# Reading a nanobody's interface, one mutation at a time

The surface this binder covers is a shallow patch of small side chains: several alanines along a helix, more on a neighboring strand, and beside them a loop that carries an aspartate and an arginine. It belongs to a bacterial DNA-deoxyinosine glycosylase from the Pseudomonadota, possibly one domain of it. The binder is a nanobody, which reaches the patch with its three variable loops, CDR1 to CDR3, and part of its framework.

Every structure and every outcome described here was computed; none was measured. Residues are numbered sequentially along each chain as shown.

Target sequence: MTRLHGLPPIENPEACALVLGSMPGGASLRAARYYAHPQNLFWTFMGDLVGASPVLPYDVRVQHLRDAGIALWDVIGACEREGSLDSAIRGAVANDFATFFATHTKLRAVLFNGATAETTFRRQLPDTIVPADVALVRLPSTSPANRSIPTETKRLAWRDALAAAGVRVRPLPPV

Starting binder sequence: DVQLQASGGGSVQAGGSLRLSCVASQNISRFPRLGWYRQVPGSQRERVALIFLDNIDYAGSVEGRFTISRDNAKNSIYLQMNNLKPEDSAVYYCRAANRDGYWGQGTQVTVSS

The predicted pose of the binder on its target:
Amino acid sequence: MTRLHGLPPIENPEACALVLGSMPGGASLRAARYYAHPQNLFWTFMGDLVGASPVLPYDVRVQHLRDAGIALWDVIGACEREGSLDSAIRGAVANDFATFFATHTKLRAVLFNGATAETTFRRQLPDTIVPADVALVRLPSTSPANRSIPTETKRLAWRDALAAAGVRVRPLPPV
Amino acid sequence: DVQLQASGGGSVQAGGSLRLSCVASQNISRFPRLGWYRQVPGSQRERVALIFLDNIDYAGSVEGRFTISRDNAKNSIYLQMNNLKPEDSAVYYCRAANRDGYWGQGTQVTVSS
Repeated sequence: MTRLHGLPPIENPEACALVLGSMPGGASLRAARYYAHPQNLFWTFMGDLVGASPVLPYDVRVQHLRDAGIALWDVIGACEREGSLDSAIRGAVANDFATFFATHTKLRAVLFNGATAETTFRRQLPDTIVPADVALVRLPSTSPANRSIPTETKRLAWRDALAAAGVRVRPLPPV
Repeated sequence: DVQLQASGGGSVQAGGSLRLSCVASQNISRFPRLGWYRQVPGSQRERVALIFLDNIDYAGSVEGRFTISRDNAKNSIYLQMNNLKPEDSAVYYCRAANRDGYWGQGTQVTVSS
């Protein structure tokens, strides 16, 4: 078991959507970059939806997220874990969401990247921490380990949720 | 320029039921966020129920007793309130929102013990 600390949030005080994973994977922690695993669909979707293309330098992708009103964090701020799977997490300490919500008053939705992020958030944090006008929404995981849902179905779910939160998303071509 | 008209409030005894209605002047399918909120004097407006696309979330204090629904053909949002308690007494407001949002004028619900 290794003691791990999560990544700092990507943020803009004007963010209208907060995307949460449960804890960064091993590749992301080693790189100090969100969703660094080359097979993770997150940056493919952000490229399609807000111009944060995976072919751009990471800091440019991050700026595209900020400009689109997308904040990015994880539920867990510190834990012990073997490997990169959420099921291996021990001793989890949640990030300070009370302070985050107090300083990001334009949020309209928290978008959980997969089931484990949502269940961890609801288990670790009181219901009252979430502001009244903020929806809690589970999205299909962008992880390469999740193959139960077609990629196009995932992309559309991410587009619809981001647009509903107030992000100006790019039009997707008809299927 | 969207107008929301809330109705259906009233006085009931504890354990009773009420159904709130909110009619919009425009097609509510344009709004990804639809909800009911309530406010008692001296407090901030609190969420009761929120539809976000196909996701529905309830305040813990009303879960299992209240049901939010929508009827796009009637441009309407509803709140079925069952097993009402005195602490449910408040002015109830409907909301329809995208990036910005619109509020109804409110409808009073009073639950006597």

In the starting model, the binder's Phe52 and its neighbors in CDR2 covered the target's alanines, while Arg33 in CDR1 and Arg95 in CDR3 both met the target's Asp133. Each step below was compared with the working design, meaning the best version so far.

## Step 1: P32G and R99Y

The first two mutations fell in different loops. Pro32, in CDR1, rested against the target's Ala164. Arg99, in CDR3, hydrogen-bonded to the backbone of Gly166 and sat near Arg168, a residue of like charge.

Together they were predicted to destabilize the complex severely, so the working design did not change. The model gave no reliable placement for either new side chain. Glycine has no side chain to cover Ala164, and tyrosine lacks arginine's charge, but the pair cannot be separated here.

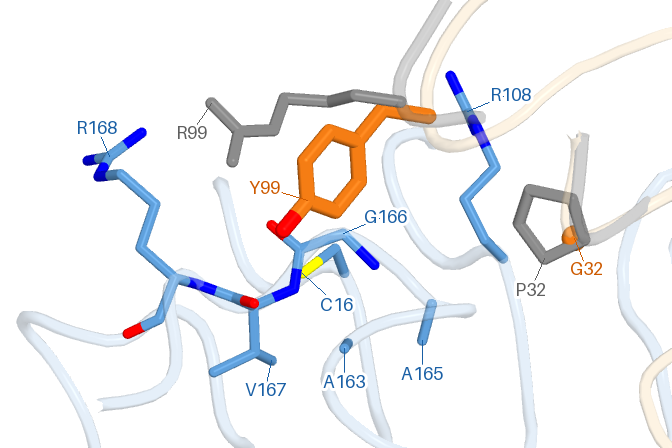
P32G and R99Y laid onto the earlier design's pose, old side chains in gray, new ones in orange, and target residues in blue, including Arg108, Gly166 and Arg168. Here and below, any dashes link polar atoms that lie close in one sampled model; only those that persist from model to model count as bonds in the text.

## Step 2: R33Y and N55S

Arg33, in CDR1, formed a salt bridge with Asp133 of the target, hydrogen-bonded to that residue's backbone, and lay along Arg108 despite the like charge. Asn55, in CDR2, hydrogen-bonded to the backbone of Leu136.

This pair, too, was predicted to destabilize the complex by a wide margin, and it was dropped. No trustworthy new contacts emerged. A likely contributor is the loss of positive charge opposite Asp133, since tyrosine is neutral; the share due to N55S is unknown.

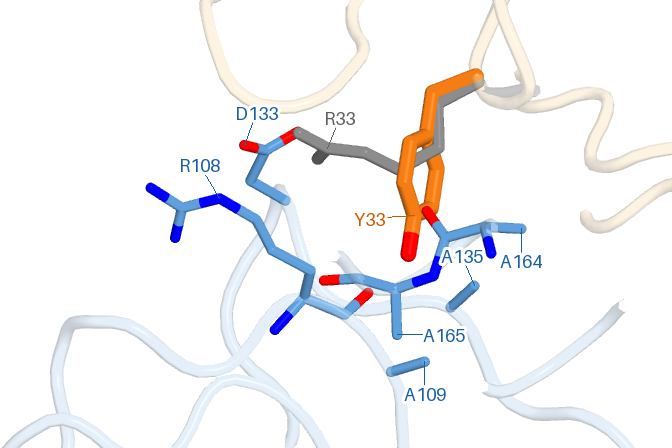
R33Y laid onto the earlier design's pose, with target residues including Arg108, Asp133 and Ala135.

## Step 3: L53I and R95T

Leu53, in CDR2, sat against the target's Asp160 and Ala164. Arg95, at the start of CDR3, held a salt bridge with Asp133.

The double mutant was predicted to destabilize the complex strongly, and the working design stood. Its interface could not be modelled with confidence. Threonine carries no charge, so the salt bridge could not survive, which probably mattered; whether isoleucine also did harm stays open.

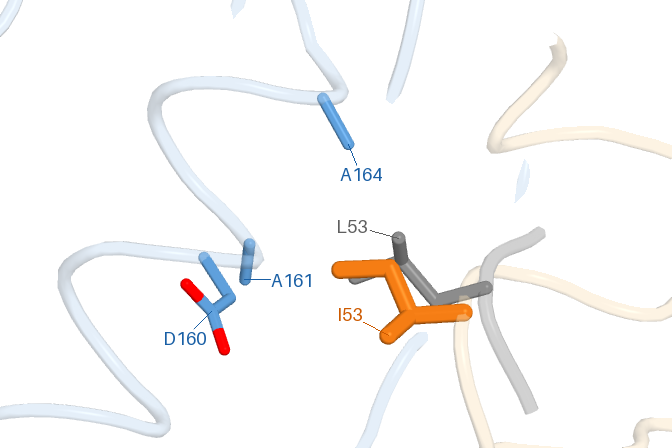
L53I beside the target's Asp160, Ala161 and Ala164.

## Step 4: R33K and D54K

Position 33 came up again, this time with a change that kept its positive charge. Its partner, Asp54 in CDR2, had no steady contact with the target.

These mutations were predicted to stabilize the complex, and both were carried forward. Lys33 kept the salt bridge with Asp133 and hydrogen-bonded to the backbones of Arg108 and Asp133. Lys54 still touched nothing steadily. Elsewhere, the binder's Arg47 gained a hydrogen bond to the backbone of Ala132, and Arg95 now also lay against Asp133. The contacts do not settle which mutation brought the gain.

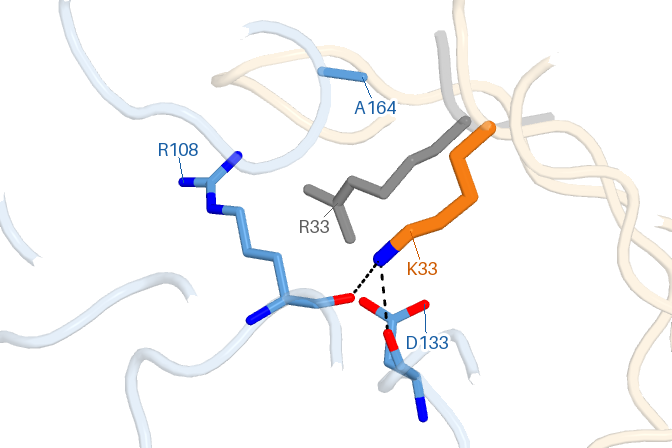
R33K beside the target's Arg108, Asp133 and Ala164.

## Step 5: F52M and R99D

Phe52, in CDR2, was the broadest contact of all, covering the target's Ala109, Ala135, Val137 and Ala164. Arg99 still hydrogen-bonded to the backbone of Gly166.

The predicted effect was heavy destabilization, and neither mutation was kept. The new side chains had no dependable position. Methionine is hydrophobic but lacks the flat aromatic ring, and aspartate reverses the charge at 99; either could have contributed.

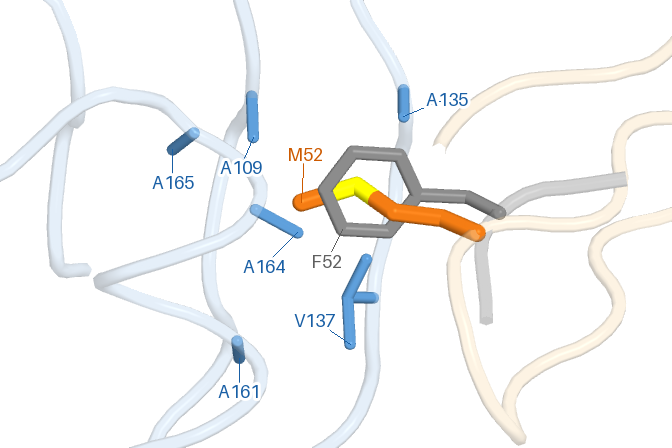
F52M among target residues Ala109, Ala135, Val137, Ala161, Ala164 and Ala165.

## Step 6: R95Q

Here one mutation stood alone. Arg95 lay against Asp133 and formed a salt bridge with it. Glutamine is also polar, but it is neutral.

R95Q was predicted to destabilize the complex greatly, leaving the working design in place. The model could not settle the variant's interface. With no second mutation to share the blame, the loss of the charge opposite Asp133 is the most likely reason.

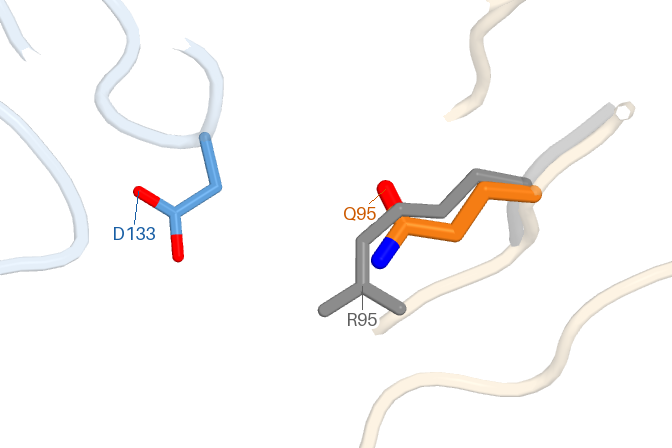
R95Q beside the target's Asp133.

## Step 7: I56P and A97L

Neither Ile56, in CDR2, nor Ala97, in CDR3, had a steady contact with the target.

The two mutations were predicted to stabilize the complex, and both joined the working design. Leu97 now lay against Asp133, while Pro56 remained out of contact. Phe52 also reached Ala161. There were losses as well: Lys33 gave up its salt bridge with Asp133, Asn55 its hydrogen bond to the Leu136 backbone, and Arg95 its packing on Asp133, though not its salt bridge. Leucine's greater size probably let it reach the target, but I56P was never tested apart from it.

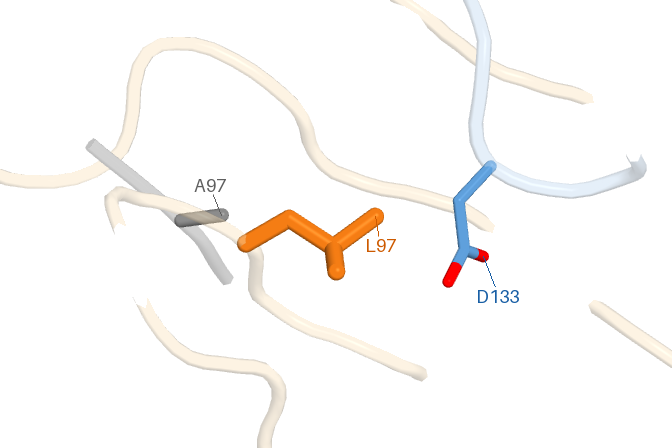
A97L beside the target's Asp133.

## Step 8: L97H and R99E

Leu97, newly in place, covered part of Asp133. Arg99 by now lay along the target's Arg108.

The outcome was a large predicted destabilization, and the pair was set aside. His97 and Glu99 made only faint contact with Asp133 and Arg108 respectively, and Arg47 lost its hydrogen bond to the Ala132 backbone. Opposite charges might have been expected to draw Glu99 toward Arg108, so simple charge matching does not explain this result.

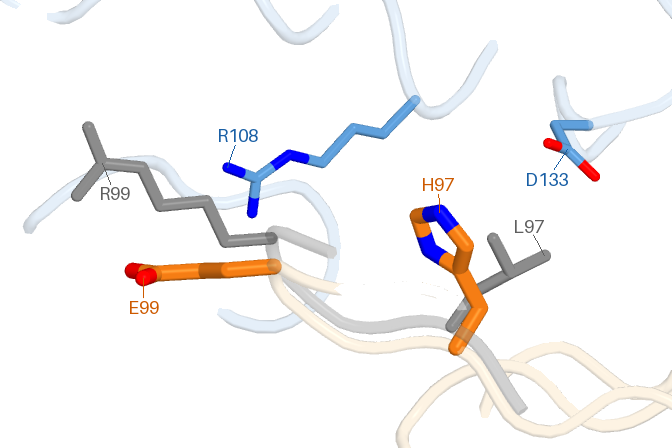
L97H and R99E beside the target's Arg108 and Asp133.

## Step 9: R95Y

Arg95 still held its salt bridge with Asp133. This mutation offered a large aromatic side chain in its place.

R95Y was predicted to destabilize the complex severely, and arginine stayed. No firm picture of the new contacts was available. Tyrosine offers bulk and a polar hydroxyl but no positive charge, which fits the inference drawn from glutamine.

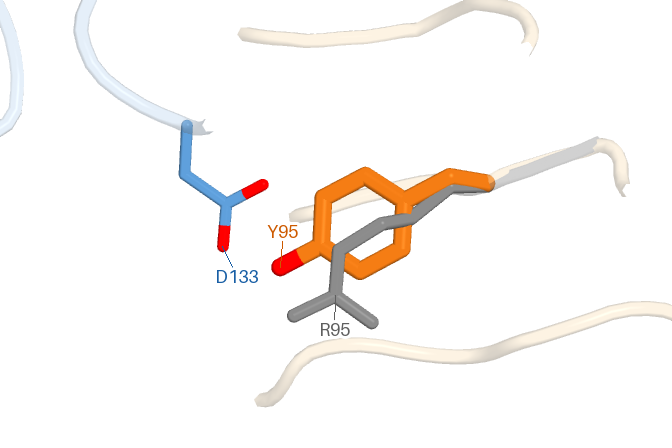
R95Y laid onto the earlier design's pose, with the target's Asp133.

## Step 10: P32S

Pro32 in CDR1 was mutated alone this time. It still rested against Ala164.

The change to serine was predicted to destabilize the complex, plainly though not drastically, and proline was retained. Ser32 only grazed Ala164. In CDR2, Leu53 picked up Ala161 while Phe52 let go of it. Serine is smaller and more polar than proline, so it probably covered the alanine less well.

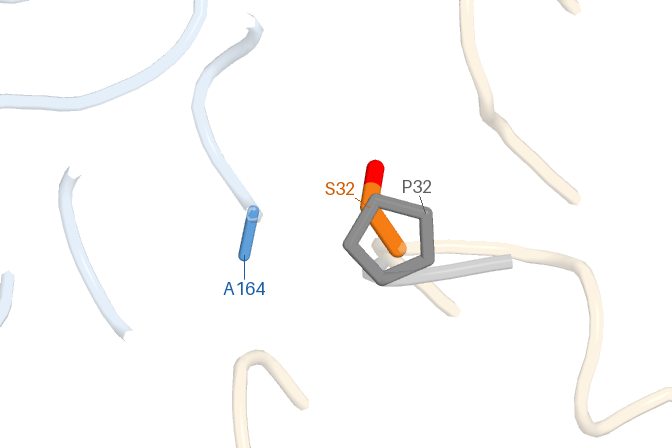
P32S beside the target's Ala164.

## Step 11: P32M

The same proline, with the same contact to Ala164, was next replaced by a longer hydrophobic side chain.

P32M was predicted to destabilize the complex far more than a modest slip, and the working design was unchanged. The model did not place Met32 confidently. Greasiness alone is evidently not enough here; methionine's extra length and flexibility may suit this spot poorly.

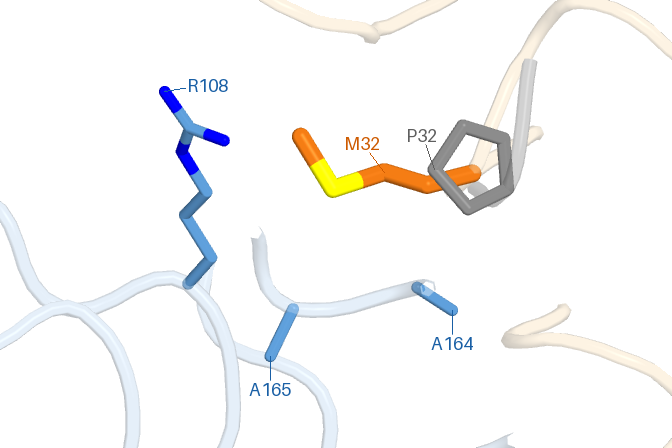
P32M near the target's Arg108, Ala164 and Ala165.

## Step 12: L50I and L53W

Both leucines sat in CDR2. Leu50 rested on the target's Ala135, and Leu53 on Asp160 and Ala164.

As a pair, the mutations were predicted to destabilize the complex profoundly, and both leucines remained. Neither replacement had a reliable position. Tryptophan is much larger than leucine and may have been too bulky, but the effect of L50I cannot be separated out.

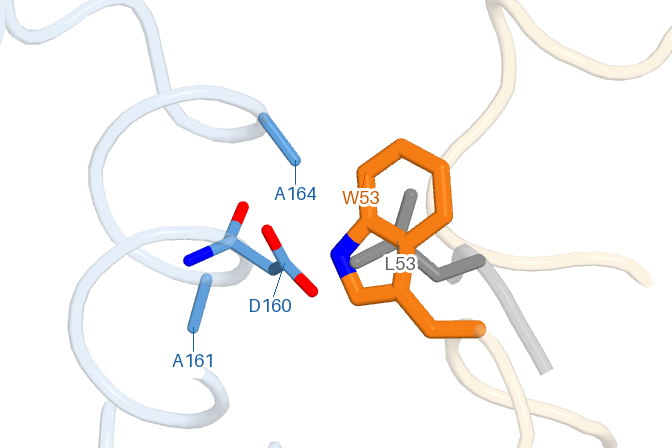
L53W beside the target's Asp160, Ala161 and Ala164.

## Step 13: N98D

Asn98, in CDR3, made only marginal contact with the target's Arg108. Aspartate is similar in size but negatively charged.

The mutation was predicted to leave the stability of the complex essentially unchanged, and asparagine was kept. Asp98 had no steady contact with the target. With so little touching before or after, a neutral result is unsurprising.

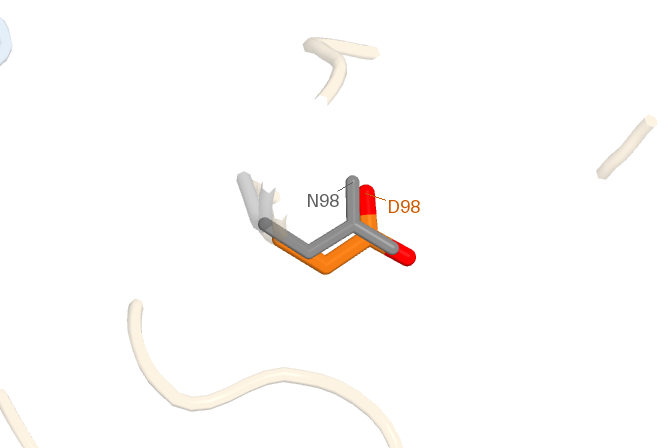
N98D, with no target residue close enough to be drawn.

## Step 14: K33R

Lys33 hydrogen-bonded to the backbones of Arg108 and Asp133 and lay against Ala135. This mutation restored the arginine of the starting design, now among different neighbors.

It was predicted to stabilize the complex, and Arg33 entered the working design. It covered both Arg108 and Ala135 and kept the hydrogen bond to the Asp133 backbone, although it again sat near the like charge of Arg108. Arginine's larger side chain probably offered more contact. Lysine, then, may not have been the source of the earlier gain.

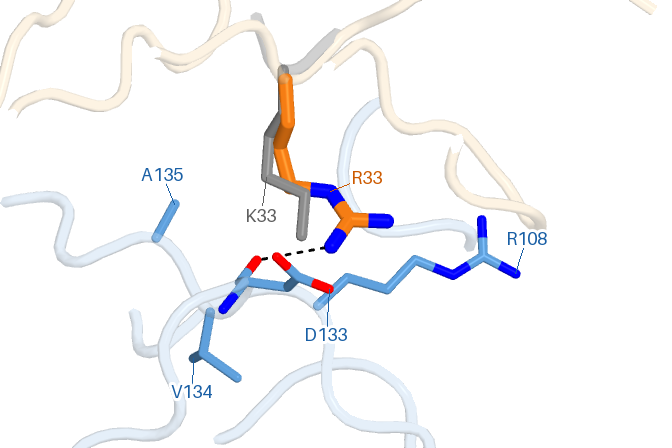
K33R beside the target's Arg108, Asp133, Val134 and Ala135.

## Step 15: L97D

Leu97 lay against Asp133, and this mutation put a second aspartate opposite the first.

L97D was predicted to destabilize the complex drastically, so leucine stayed. The variant's contacts could not be modelled reliably. Repulsion between two negative charges, along with the loss of leucine's hydrophobic bulk, is the likely reason.

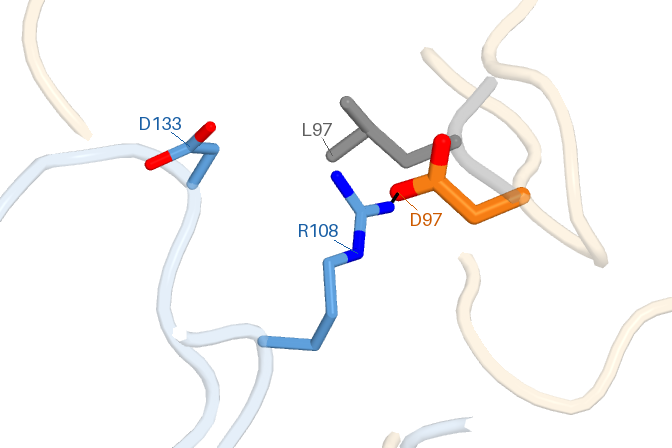
L97D beside the target's Arg108 and Asp133.

## Step 16: L53Y and R95G

Leu53 still sat on Asp160 and Ala164, and Arg95 still paired with Asp133.

The two mutations were predicted to destabilize the complex very strongly, and neither was adopted. Again there was no dependable new interface to describe. Glycine removes the charge at 95 entirely, which probably accounts for at least part of the loss; the role of Tyr53 is unresolved.

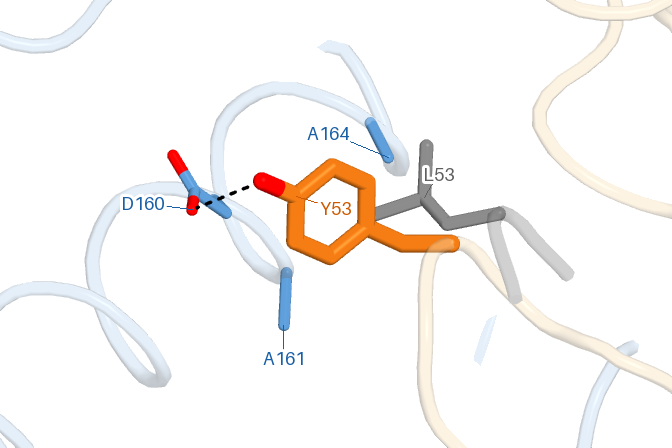
L53Y beside the target's Asp160, Ala161 and Ala164.

## Step 17: R95I

Arg95, with its salt bridge to Asp133, was replaced by a branched hydrophobic residue.

R95I was predicted to destabilize the complex severely, and the working design held. The new side chain had no confident placement. Isoleucine has bulk but no charge to offer Asp133.

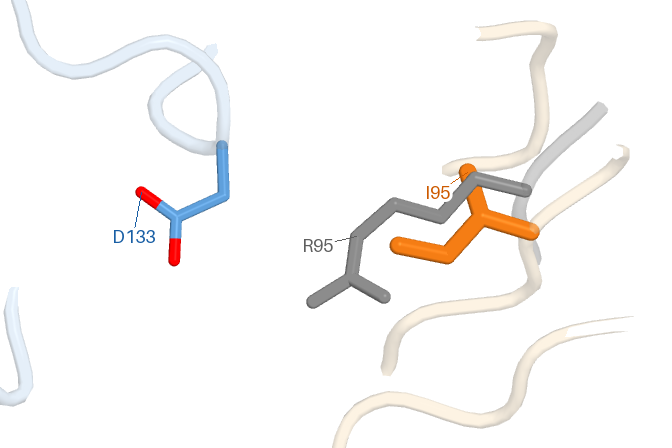
R95I beside the target's Asp133.

## What this target wants from a binder

The best design overall was the one left by K33R. It differs from the start by D54K, I56P and A97L, with arginine back at position 33, and its complex is predicted to be far more stable.

Final binder sequence: DVQLQASGGGSVQAGGSLRLSCVASQNISRFPRLGWYRQVPGSQRERVALIFLKNPDYAGSVEGRFTISRDNAKNSIYLQMNNLKPEDSAVYYCRALNRDGYWGQGTQVTVSS

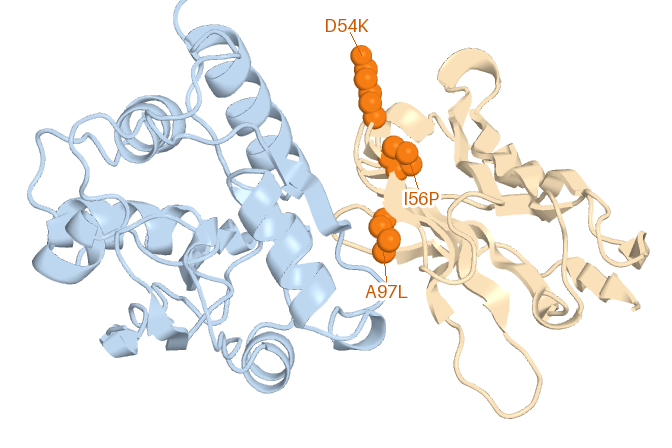
The whole final complex, with the target in pale blue, the binder in pale orange, and the side chains that differ from the start as orange spheres.

The clearest lesson concerns Asp133 of the target. The predictions favor an arginine at binder position 95 to pair with it: glutamine, tyrosine and isoleucine each failed there alone, and threonine and glycine failed in company. Position 33 also favors a positive charge, with arginine ahead of lysine in the final setting. At 97, leucine beside Asp133 looks favorable, and aspartate is one to avoid.

The alanine-rich surface asks for snug hydrophobic cover. Proline at 32 outperformed serine and methionine, each tested alone. Phe52 and Leu53 are best kept, as is Leu50, though their replacements were only tested in pairs. The same doubt applies to Arg99, where tyrosine, aspartate and glutamate all came with a second mutation. Asn98 appears tolerant of aspartate.

D54K and I56P arrived alongside other changes and touch nothing steadily, so their value is unproven even within the model. The final model also shows Asp57 paired with the target's Arg122, and Tyr37 and Arg47 holding Ala132. Those contacts were never tested by mutation, but they seem sensible ones to preserve.